Engineer: The surface the binder is meant to cover lies on a DUF2461 domain-containing protein from Alphaproteobacteria. What is that surface like?
The target sequence is MSDGFDSMVARARTFLAELAQNNDRVWFDAHKQVFKAEIEDPAKLLTELFAEDLSRLTGAAHEGKMGRIYRDVRFSKDKSPYNTYLHCYWRGGGHPAQGWLLNIRTEGVELMTGLHALDADGVRQYRAAVDSDGDALVEAMDVAEAAGADLMSFGDEVLKRVPKPFEADHRHADLLKRKQIIMGRRLTEADMADGLIAAMTAAAHNLVPFWRWCSEAMRPDA
The starting minibinder, 66 residues long, is DFLKSFKSLLSLARSVAEKIFSLMKEAENSDGDDSEELLKRVKRLFKVLLKFLKKFLKNFLEFFFK

The predicted pose of the binder on its target:
Amino acid sequence: MSDGFDSMVARARTFLAELAQNNDRVWFDAHKQVFKAEIEDPAKLLTELFAEDLSRLTGAAHEGKMGRIYRDVRFSKDKSPYNTYLHCYWRGGGHPAQGWLLNIRTEGVELMTGLHALDADGVRQYRAAVDSDGDALVEAMDVAEAAGADLMSFGDEVLKRVPKPFEADHRHADLLKRKQIIMGRRLTEADMADGLIAAMTAAAHNLVPFWRWCSEAMRPDA
Amino acid sequence: DFLKSFKSLLSLARSVAEKIFSLMKEAENSDGDDSEELLKRVKRLFKVLLKFLKKFLKNFLEFFFK
Repeated sequence: MSDGFDSMVARARTFLAELAQNNDRVWFDAHKQVFKAEIEDPAKLLTELFAEDLSRLTGAAHEGKMGRIYRDVRFSKDKSPYNTYLHCYWRGGGHPAQGWLLNIRTEGVELMTGLHALDADGVRQYRAAVDSDGDALVEAMDVAEAAGADLMSFGDEVLKRVPKPFEADHRHADLLKRKQIIMGRRLTEADMADGLIAAMTAAAHNLVPFWRWCSEAMRPDA
Repeated sequence: DFLKSFKSLLSLARSVAEKIFSLMKEAENSDGDDSEELLKRVKRLFKVLLKFLKKFLKNFLEFFFK
């Protein structure tokens, strides 16, 4: 049963495909009211609703925000002024690198969570948590993977060698080589058959153990 | 088409209203701090719903009176 947000996503994917073929200010300005009324405003509403669901699922208050459609092209060879994706993101774990992301692209829809853009101190803290509690991380990842989530790769460098001070034969060597850790669940049309929020909530439910591990790992006293 | 957009917007409003109702029922069956927290969520969602309905009515009136 549709909740109206699955229809909004379908409209957004069509709009993004057209935008990709007409990525200029003249075209976007001519279609801006449709974008606001049928995509942007419903997506902001979705973001508010799902913040409440994430708060209930995790026990931590969450706030969400819709990403901007405008690209920063100052240092890019590609001067296209608009993103050809939509992001909705949520924070609730306390650490700036931790969050949830809904990524809407022409190719599909994915809900993700984890630790992204850790600074040097954050990477050290993550690795300390892997060293002391890595078996629990693997268990949380197994729960997510059994439900159809995947460990993501974004072209971020994974070290070739286990970083100091950890030993090369560390039982969690592969996790220590990472500078970020993100799991994602693609939402198929079958997943969204009963509406987008239900699909997102089911995906999030199975990602909560992983989210919680990340939250505990990044606490200031950890 | 406006009629398709109108139907989709009504579905969105219905989804928010159903969530609000569900939270109000849960708050009624809860006690103390749990009930207060649920009612804070209801208040926030109700503000979101009103903001959405205001934009919806503006678009609807503009369609019929342009």

Analyst: It is a mostly helical face with an adjoining loop, mixing nonpolar and charged side chains. The starting binder has no reliable placement on it. All the structures and binding effects we discuss are computed, and none is measured.

Engineer: Take L12I, in the binder's first helix, where Leu12 has no dependable contacts to describe. What happens?

Analyst: The calculation strongly favors it, and it becomes the parent for what follows. Ile12 rests against the target's Gly4, Phe5 and Pro42. Isoleucine branches closer to the backbone than leucine, and that shape probably suits this nonpolar patch.

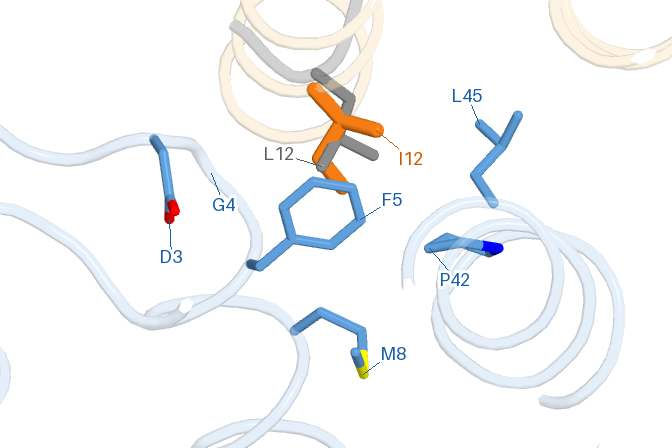
L12I is shown near target Asp3, Gly4, Phe5, Met8, Pro42 and Leu45, with the old side chain gray, the new one orange and target residues blue. These views use one predicted model apiece and draw its polar contacts as dashes; the text counts only contacts that most of the models share.

Engineer: What about R14T? The binder's Arg14 only grazes target Met1 and Ser2.

Analyst: The calculation is indifferent, so the parent stays. Thr14 makes no lasting contact, and some packing elsewhere drops away, including binder Lys19 against target Glu52. Position 14 seems peripheral.

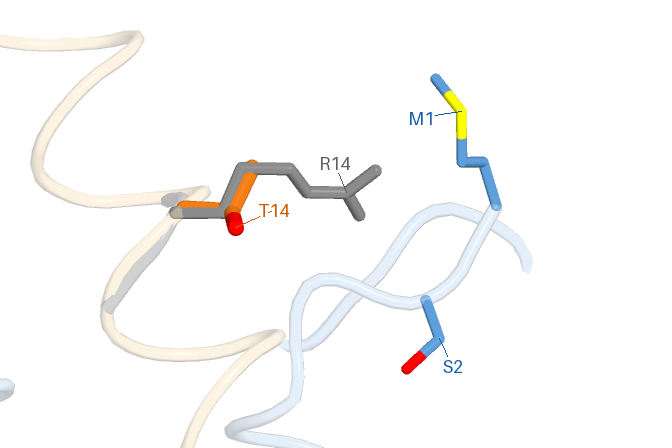
R14T is shown with target Met1 and Ser2.

Engineer: E26R reverses a charge in the first helix, where Glu26 forms a salt bridge with target Arg56. How does it fare?

Analyst: It is neither favored nor disfavored, and is not kept. Arg26 sits close to the like charge of Arg56 but pairs with target Glu52, as binder Lys19 now does too. The gains and losses may cancel.

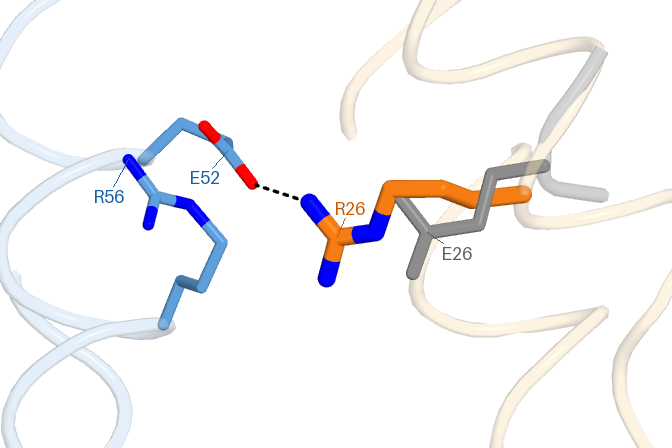
E26R is shown with target Glu52 and Arg56.

Engineer: In the binder's second helix, Arg44 forms a salt bridge with target Glu48. What does R44H do?

Analyst: The prediction hardly moves, and Arg44 stays. His44 hydrogen-bonds to Glu48 and lies against it, apparently an adequate substitute for the charge pair.

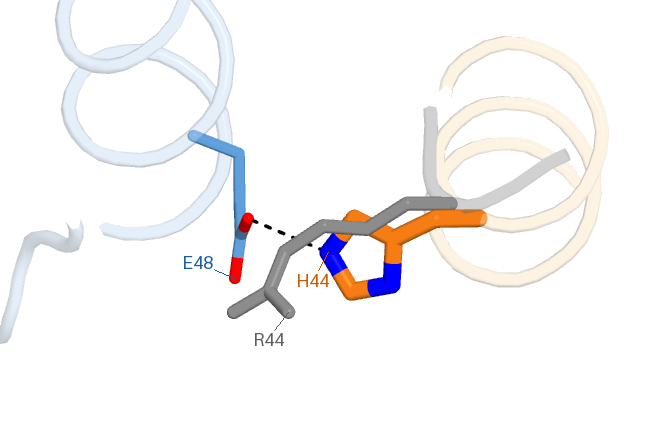
R44H is shown with target Glu48.

Engineer: Ser8, in the first helix, just brushes target Gly4, Ser7 and Met8. How does S8F compare?

Analyst: This design is strongly favored and becomes the parent. Phe8 packs against target Ser7, Met8, Arg11 and Glu38. The ring likely covers surface that serine cannot reach, including the nonpolar stems of the charged side chains.

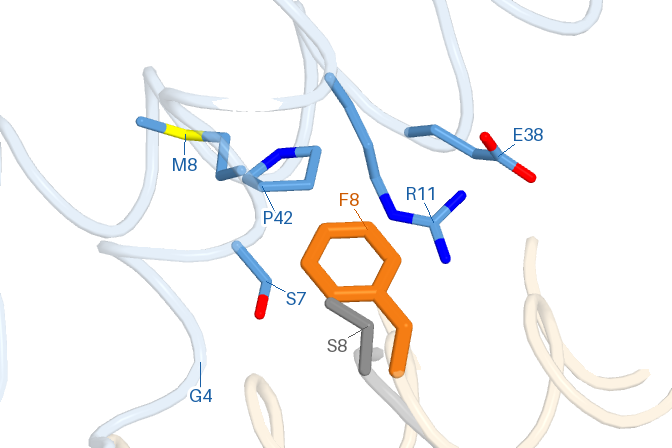
S8F is shown with target Gly4, Ser7, Met8, Arg11, Glu38 and Pro42.

Engineer: And S15Y? The binder's Ser15 hydrogen-bonds to the backbone of Asp3 in the target's loop.

Analyst: The calculation disfavors it, so Ser15 remains. Tyr15 reaches target Asp3, Leu49 and Ile197, but the hydrogen bond goes, and binder Arg41 comes near the like charge of target Arg56. In this parent, the added packing may not repay those costs.

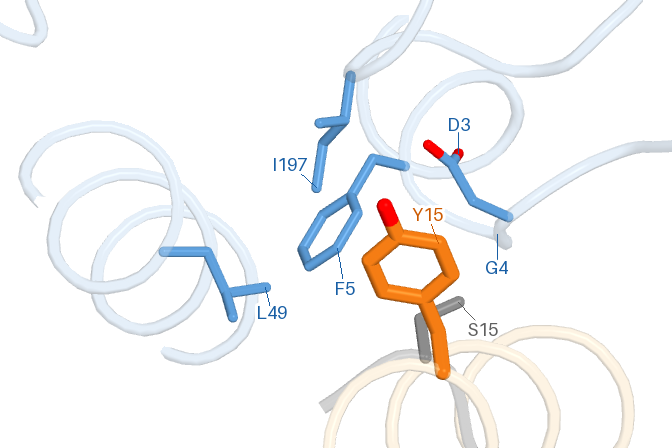
S15Y is shown with target Asp3, Gly4, Phe5, Leu49 and Ile197.

Engineer: I12M changes the residue resting on target Gly4, Phe5 and Pro42. What is the result?

Analyst: It is heavily disfavored and is dropped. Met12 touches the same residues, so those contacts alone don't explain it. The second helix does change: binder Leu45 trades target Glu48 and Leu49 for Glu52, and binder Val48 leaves target Leu45. With both leucine and methionine doing worse, isoleucine's compact branching may be what seats the binder.

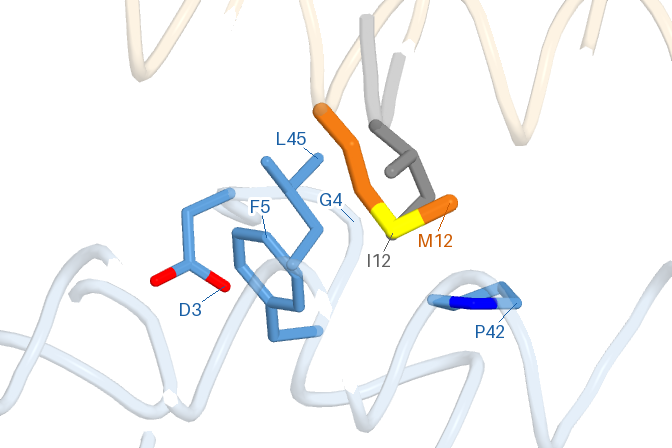
I12M is shown with target Asp3, Gly4, Phe5, Pro42 and Leu45.

Engineer: Further along the first helix, Leu23 lies against target Glu52. How about L23H?

Analyst: That one is disfavored, and Leu23 stays. His23 leaves Glu52 and only skims target Arg56. Binder Arg44 gains a salt bridge to Glu52, but that does not seem to replace leucine's nonpolar packing.

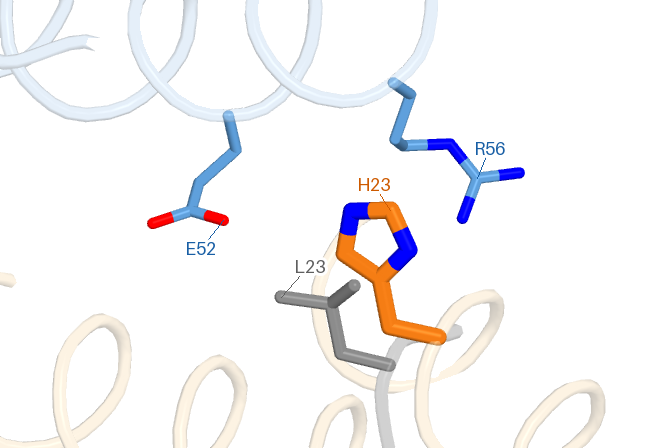
L23H is shown with target Glu52 and Arg56.

Engineer: F8L swaps the ring lying on target Ser7, Met8, Arg11 and Glu38 for an aliphatic side chain. Does that matter?

Analyst: The calculation disfavors the swap, so the parent keeps Phe8. Leu8 holds on to Ser7, Met8 and Glu38 but misses Arg11, and binder Leu23 loses target Glu52. The ring's breadth probably counts as well as its nonpolar character.

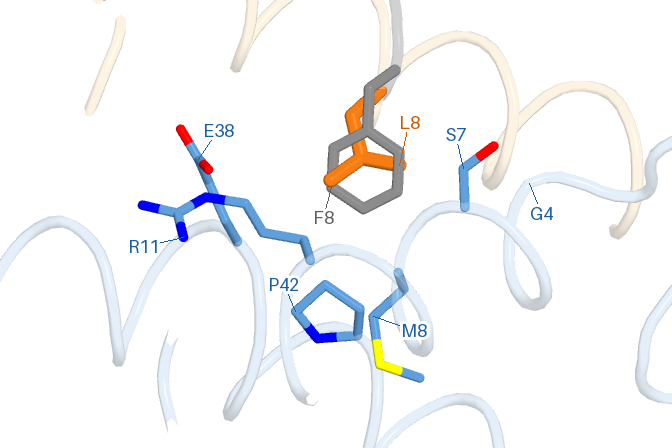
F8L is shown with target Gly4, Ser7, Met8, Arg11, Glu38 and Pro42.

Engineer: Consider S15H/V16N/K19F/L38F. Binder Ser15 bonds to the backbone of target Asp3, and Val16 packs against target Leu45 and Leu49. Lys19 lies on Leu49 and Glu52 and forms salt bridges with Glu52 and Asp53, while Leu38, in the second helix, grazes Arg56.

Analyst: The combination is strongly disfavored and is discarded. The binder no longer has a dependable placement. Putting a polar residue against leucines and removing a positive charge beside acids are both plausible causes, but no single mutation can be blamed.

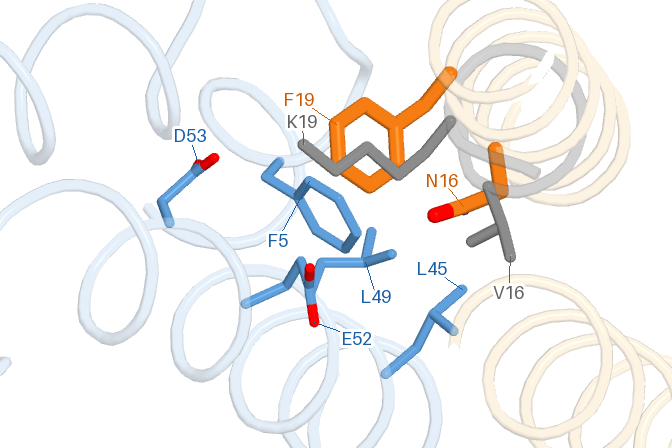
K19F and V16N are shown with target Phe5, Leu45, Leu49, Glu52 and Asp53.

Engineer: What of K19R alone, starting from that same lysine beside target Leu49, Glu52 and Asp53?

Analyst: It is favored by the calculation and carried forward. Arg19 keeps both salt bridges and the packing on Leu49, and adds a hydrogen bond to the Leu49 backbone. Arginine's broad charged head can serve several acceptors at once, which may outweigh the loss of binder Val16's contact with Leu49.

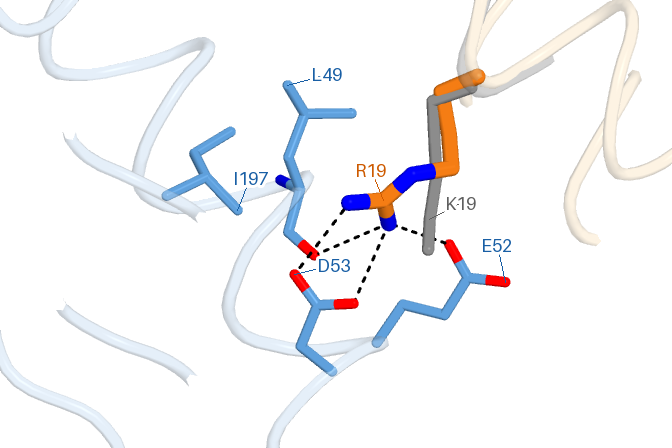
K19R is shown with target Leu49, Glu52, Asp53 and Ile197.

Engineer: Now F8R/I12L/E26N/L38I. In the parent, Phe8 covers target Ser7, Met8, Arg11, Glu38 and Pro42, and Ile12 meets Gly4, Phe5 and Pro42. Glu26 pairs with target Arg56, which Leu38 brushes.

Analyst: The calculation disfavors this by a wide margin, and the parent stands. No trustworthy binding position emerges. Losing both Phe8 and Ile12 is a likely cause, given the single mutations at those positions, though this design cannot apportion the damage.

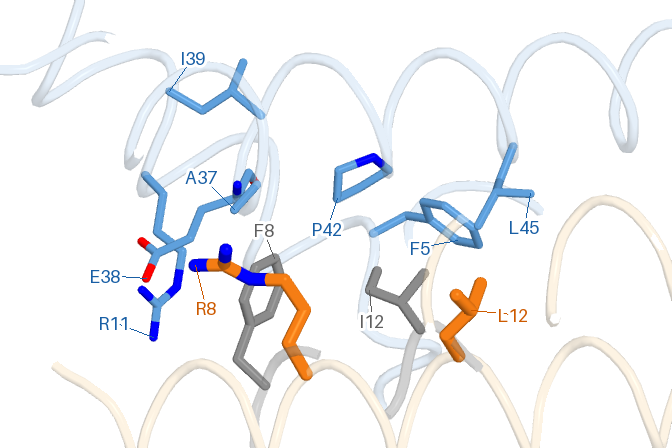
F8R and I12L are shown laid onto the parent's pose, with target Phe5, Arg11, Ala37, Glu38, Ile39, Pro42 and Leu45.

Engineer: How does M24L/L45E/V48L/F64Y do? In the binder's second helix, Leu45 touches target Leu49 and Val48 touches target Leu45. Met24 and Phe64 have no regular contact with the target.

Analyst: The set is favored and becomes the parent. Binder Glu45 lies against target Leu49 and Glu52, despite sharing the latter's charge, and Leu48 rests on target Glu48. Leu24 and Tyr64 stay off the interface. Binder Arg41 gains a salt bridge with target Asp53 while Arg44 loses its bridge with Glu48, and Val16 moves from target Leu45 to Phe5 and Leu49. The overall fit may be better, but no one mutation can take the credit.

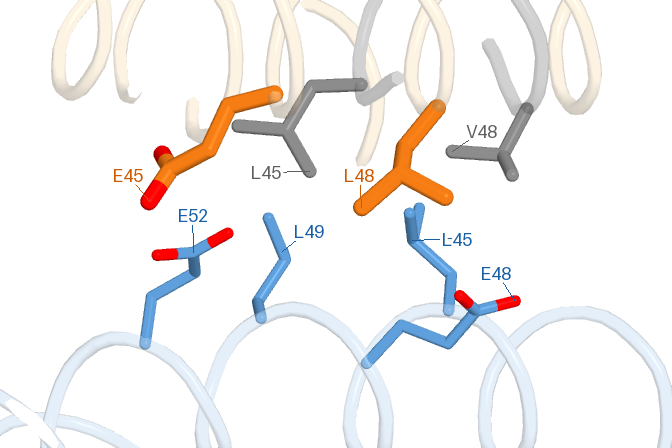
L45E and V48L are shown with target Leu45, Glu48, Leu49 and Glu52.

Engineer: What does S15Y do in this parent, where Ser15 both touches target Asp3 and bonds to its backbone?

Analyst: Here the calculation has no real preference, and Ser15 is retained. Tyr15 packs against target Asp3, Phe5 and Ile197, while the hydrogen bond and binder Val16's contact with Phe5 disappear. The same mutation was disfavored earlier, so its cost seems to depend on the surrounding residues.

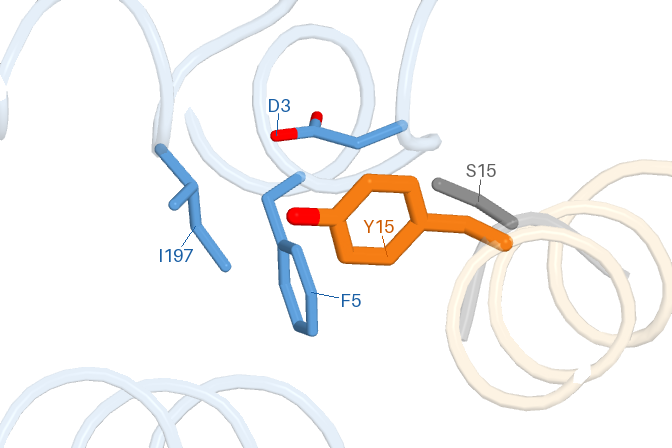
S15Y is shown with target Asp3, Phe5 and Ile197.

Engineer: And F63I? Phe63, near the end of the second helix, makes no sustained target contact.

Analyst: The prediction is essentially unchanged, and so is the parent. Ile63 just reaches target Gln33, probably too lightly to matter.

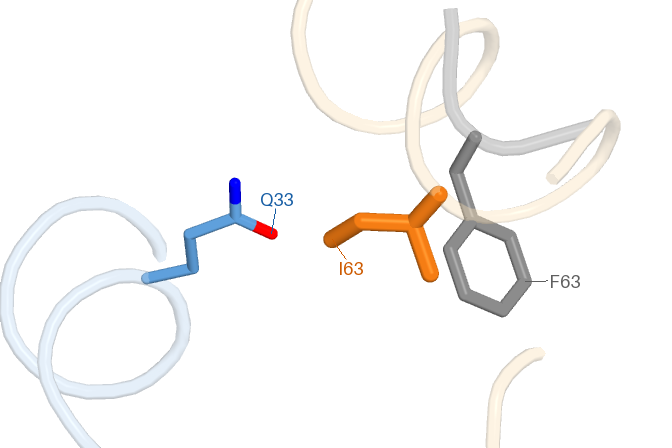
F63I is shown with target Gln33.

Engineer: Which design comes out best overall?

Analyst: The one carrying S8F/L12I/K19R/M24L/L45E/V48L/F64Y. The calculation strongly favors it over the start and places it confidently on the target.
Its sequence is DFLKSFKFLLSIARSVAERIFSLLKEAENSDGDDSEELLKRVKREFKLLLKFLKKFLKNFLEFYFK

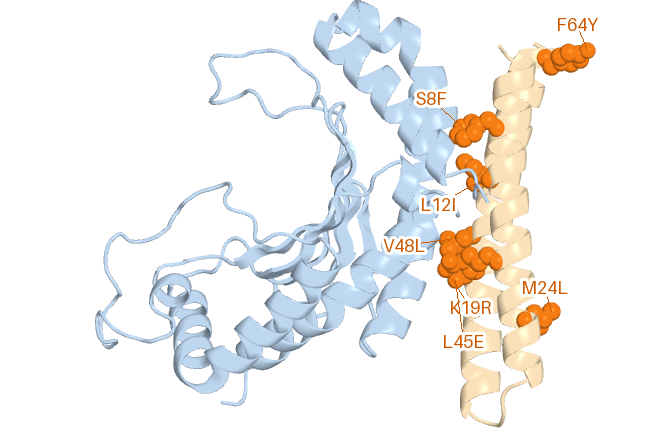
The whole final complex is shown with the target pale blue, the binder pale orange and the side chains that differ from the start as orange spheres.

Engineer: So what does this target want from a binder?

Analyst: The predictions favor nonpolar anchors in the first helix: a broad aromatic ring at position 8, over target Met8 and Arg11, and isoleucine at 12, against Gly4, Phe5 and Pro42. At 19 they favor arginine, which reaches target Asp53 and the Leu49 backbone. Serine at 15 bonds to the Asp3 backbone, and Val16 covers Phe5 and Leu49.

The second helix contributes Phe52 against target Asp41, Pro42 and Leu45, while Arg41, Arg44 and Lys55 pair with target Asp53, Glu52 and Asp41, respectively. Of these, only position 44 is varied, and it tolerates histidine, much as 14, 26 and 63 tolerate their substitutions.

The predictions argue against leucine or methionine at 12, a smaller side chain at 8 and histidine in place of Leu23, and tyrosine at 15 is neutral at best. Above all, they favor a close shape match at positions 8 and 12, backed by positive charge facing the target's acidic helix.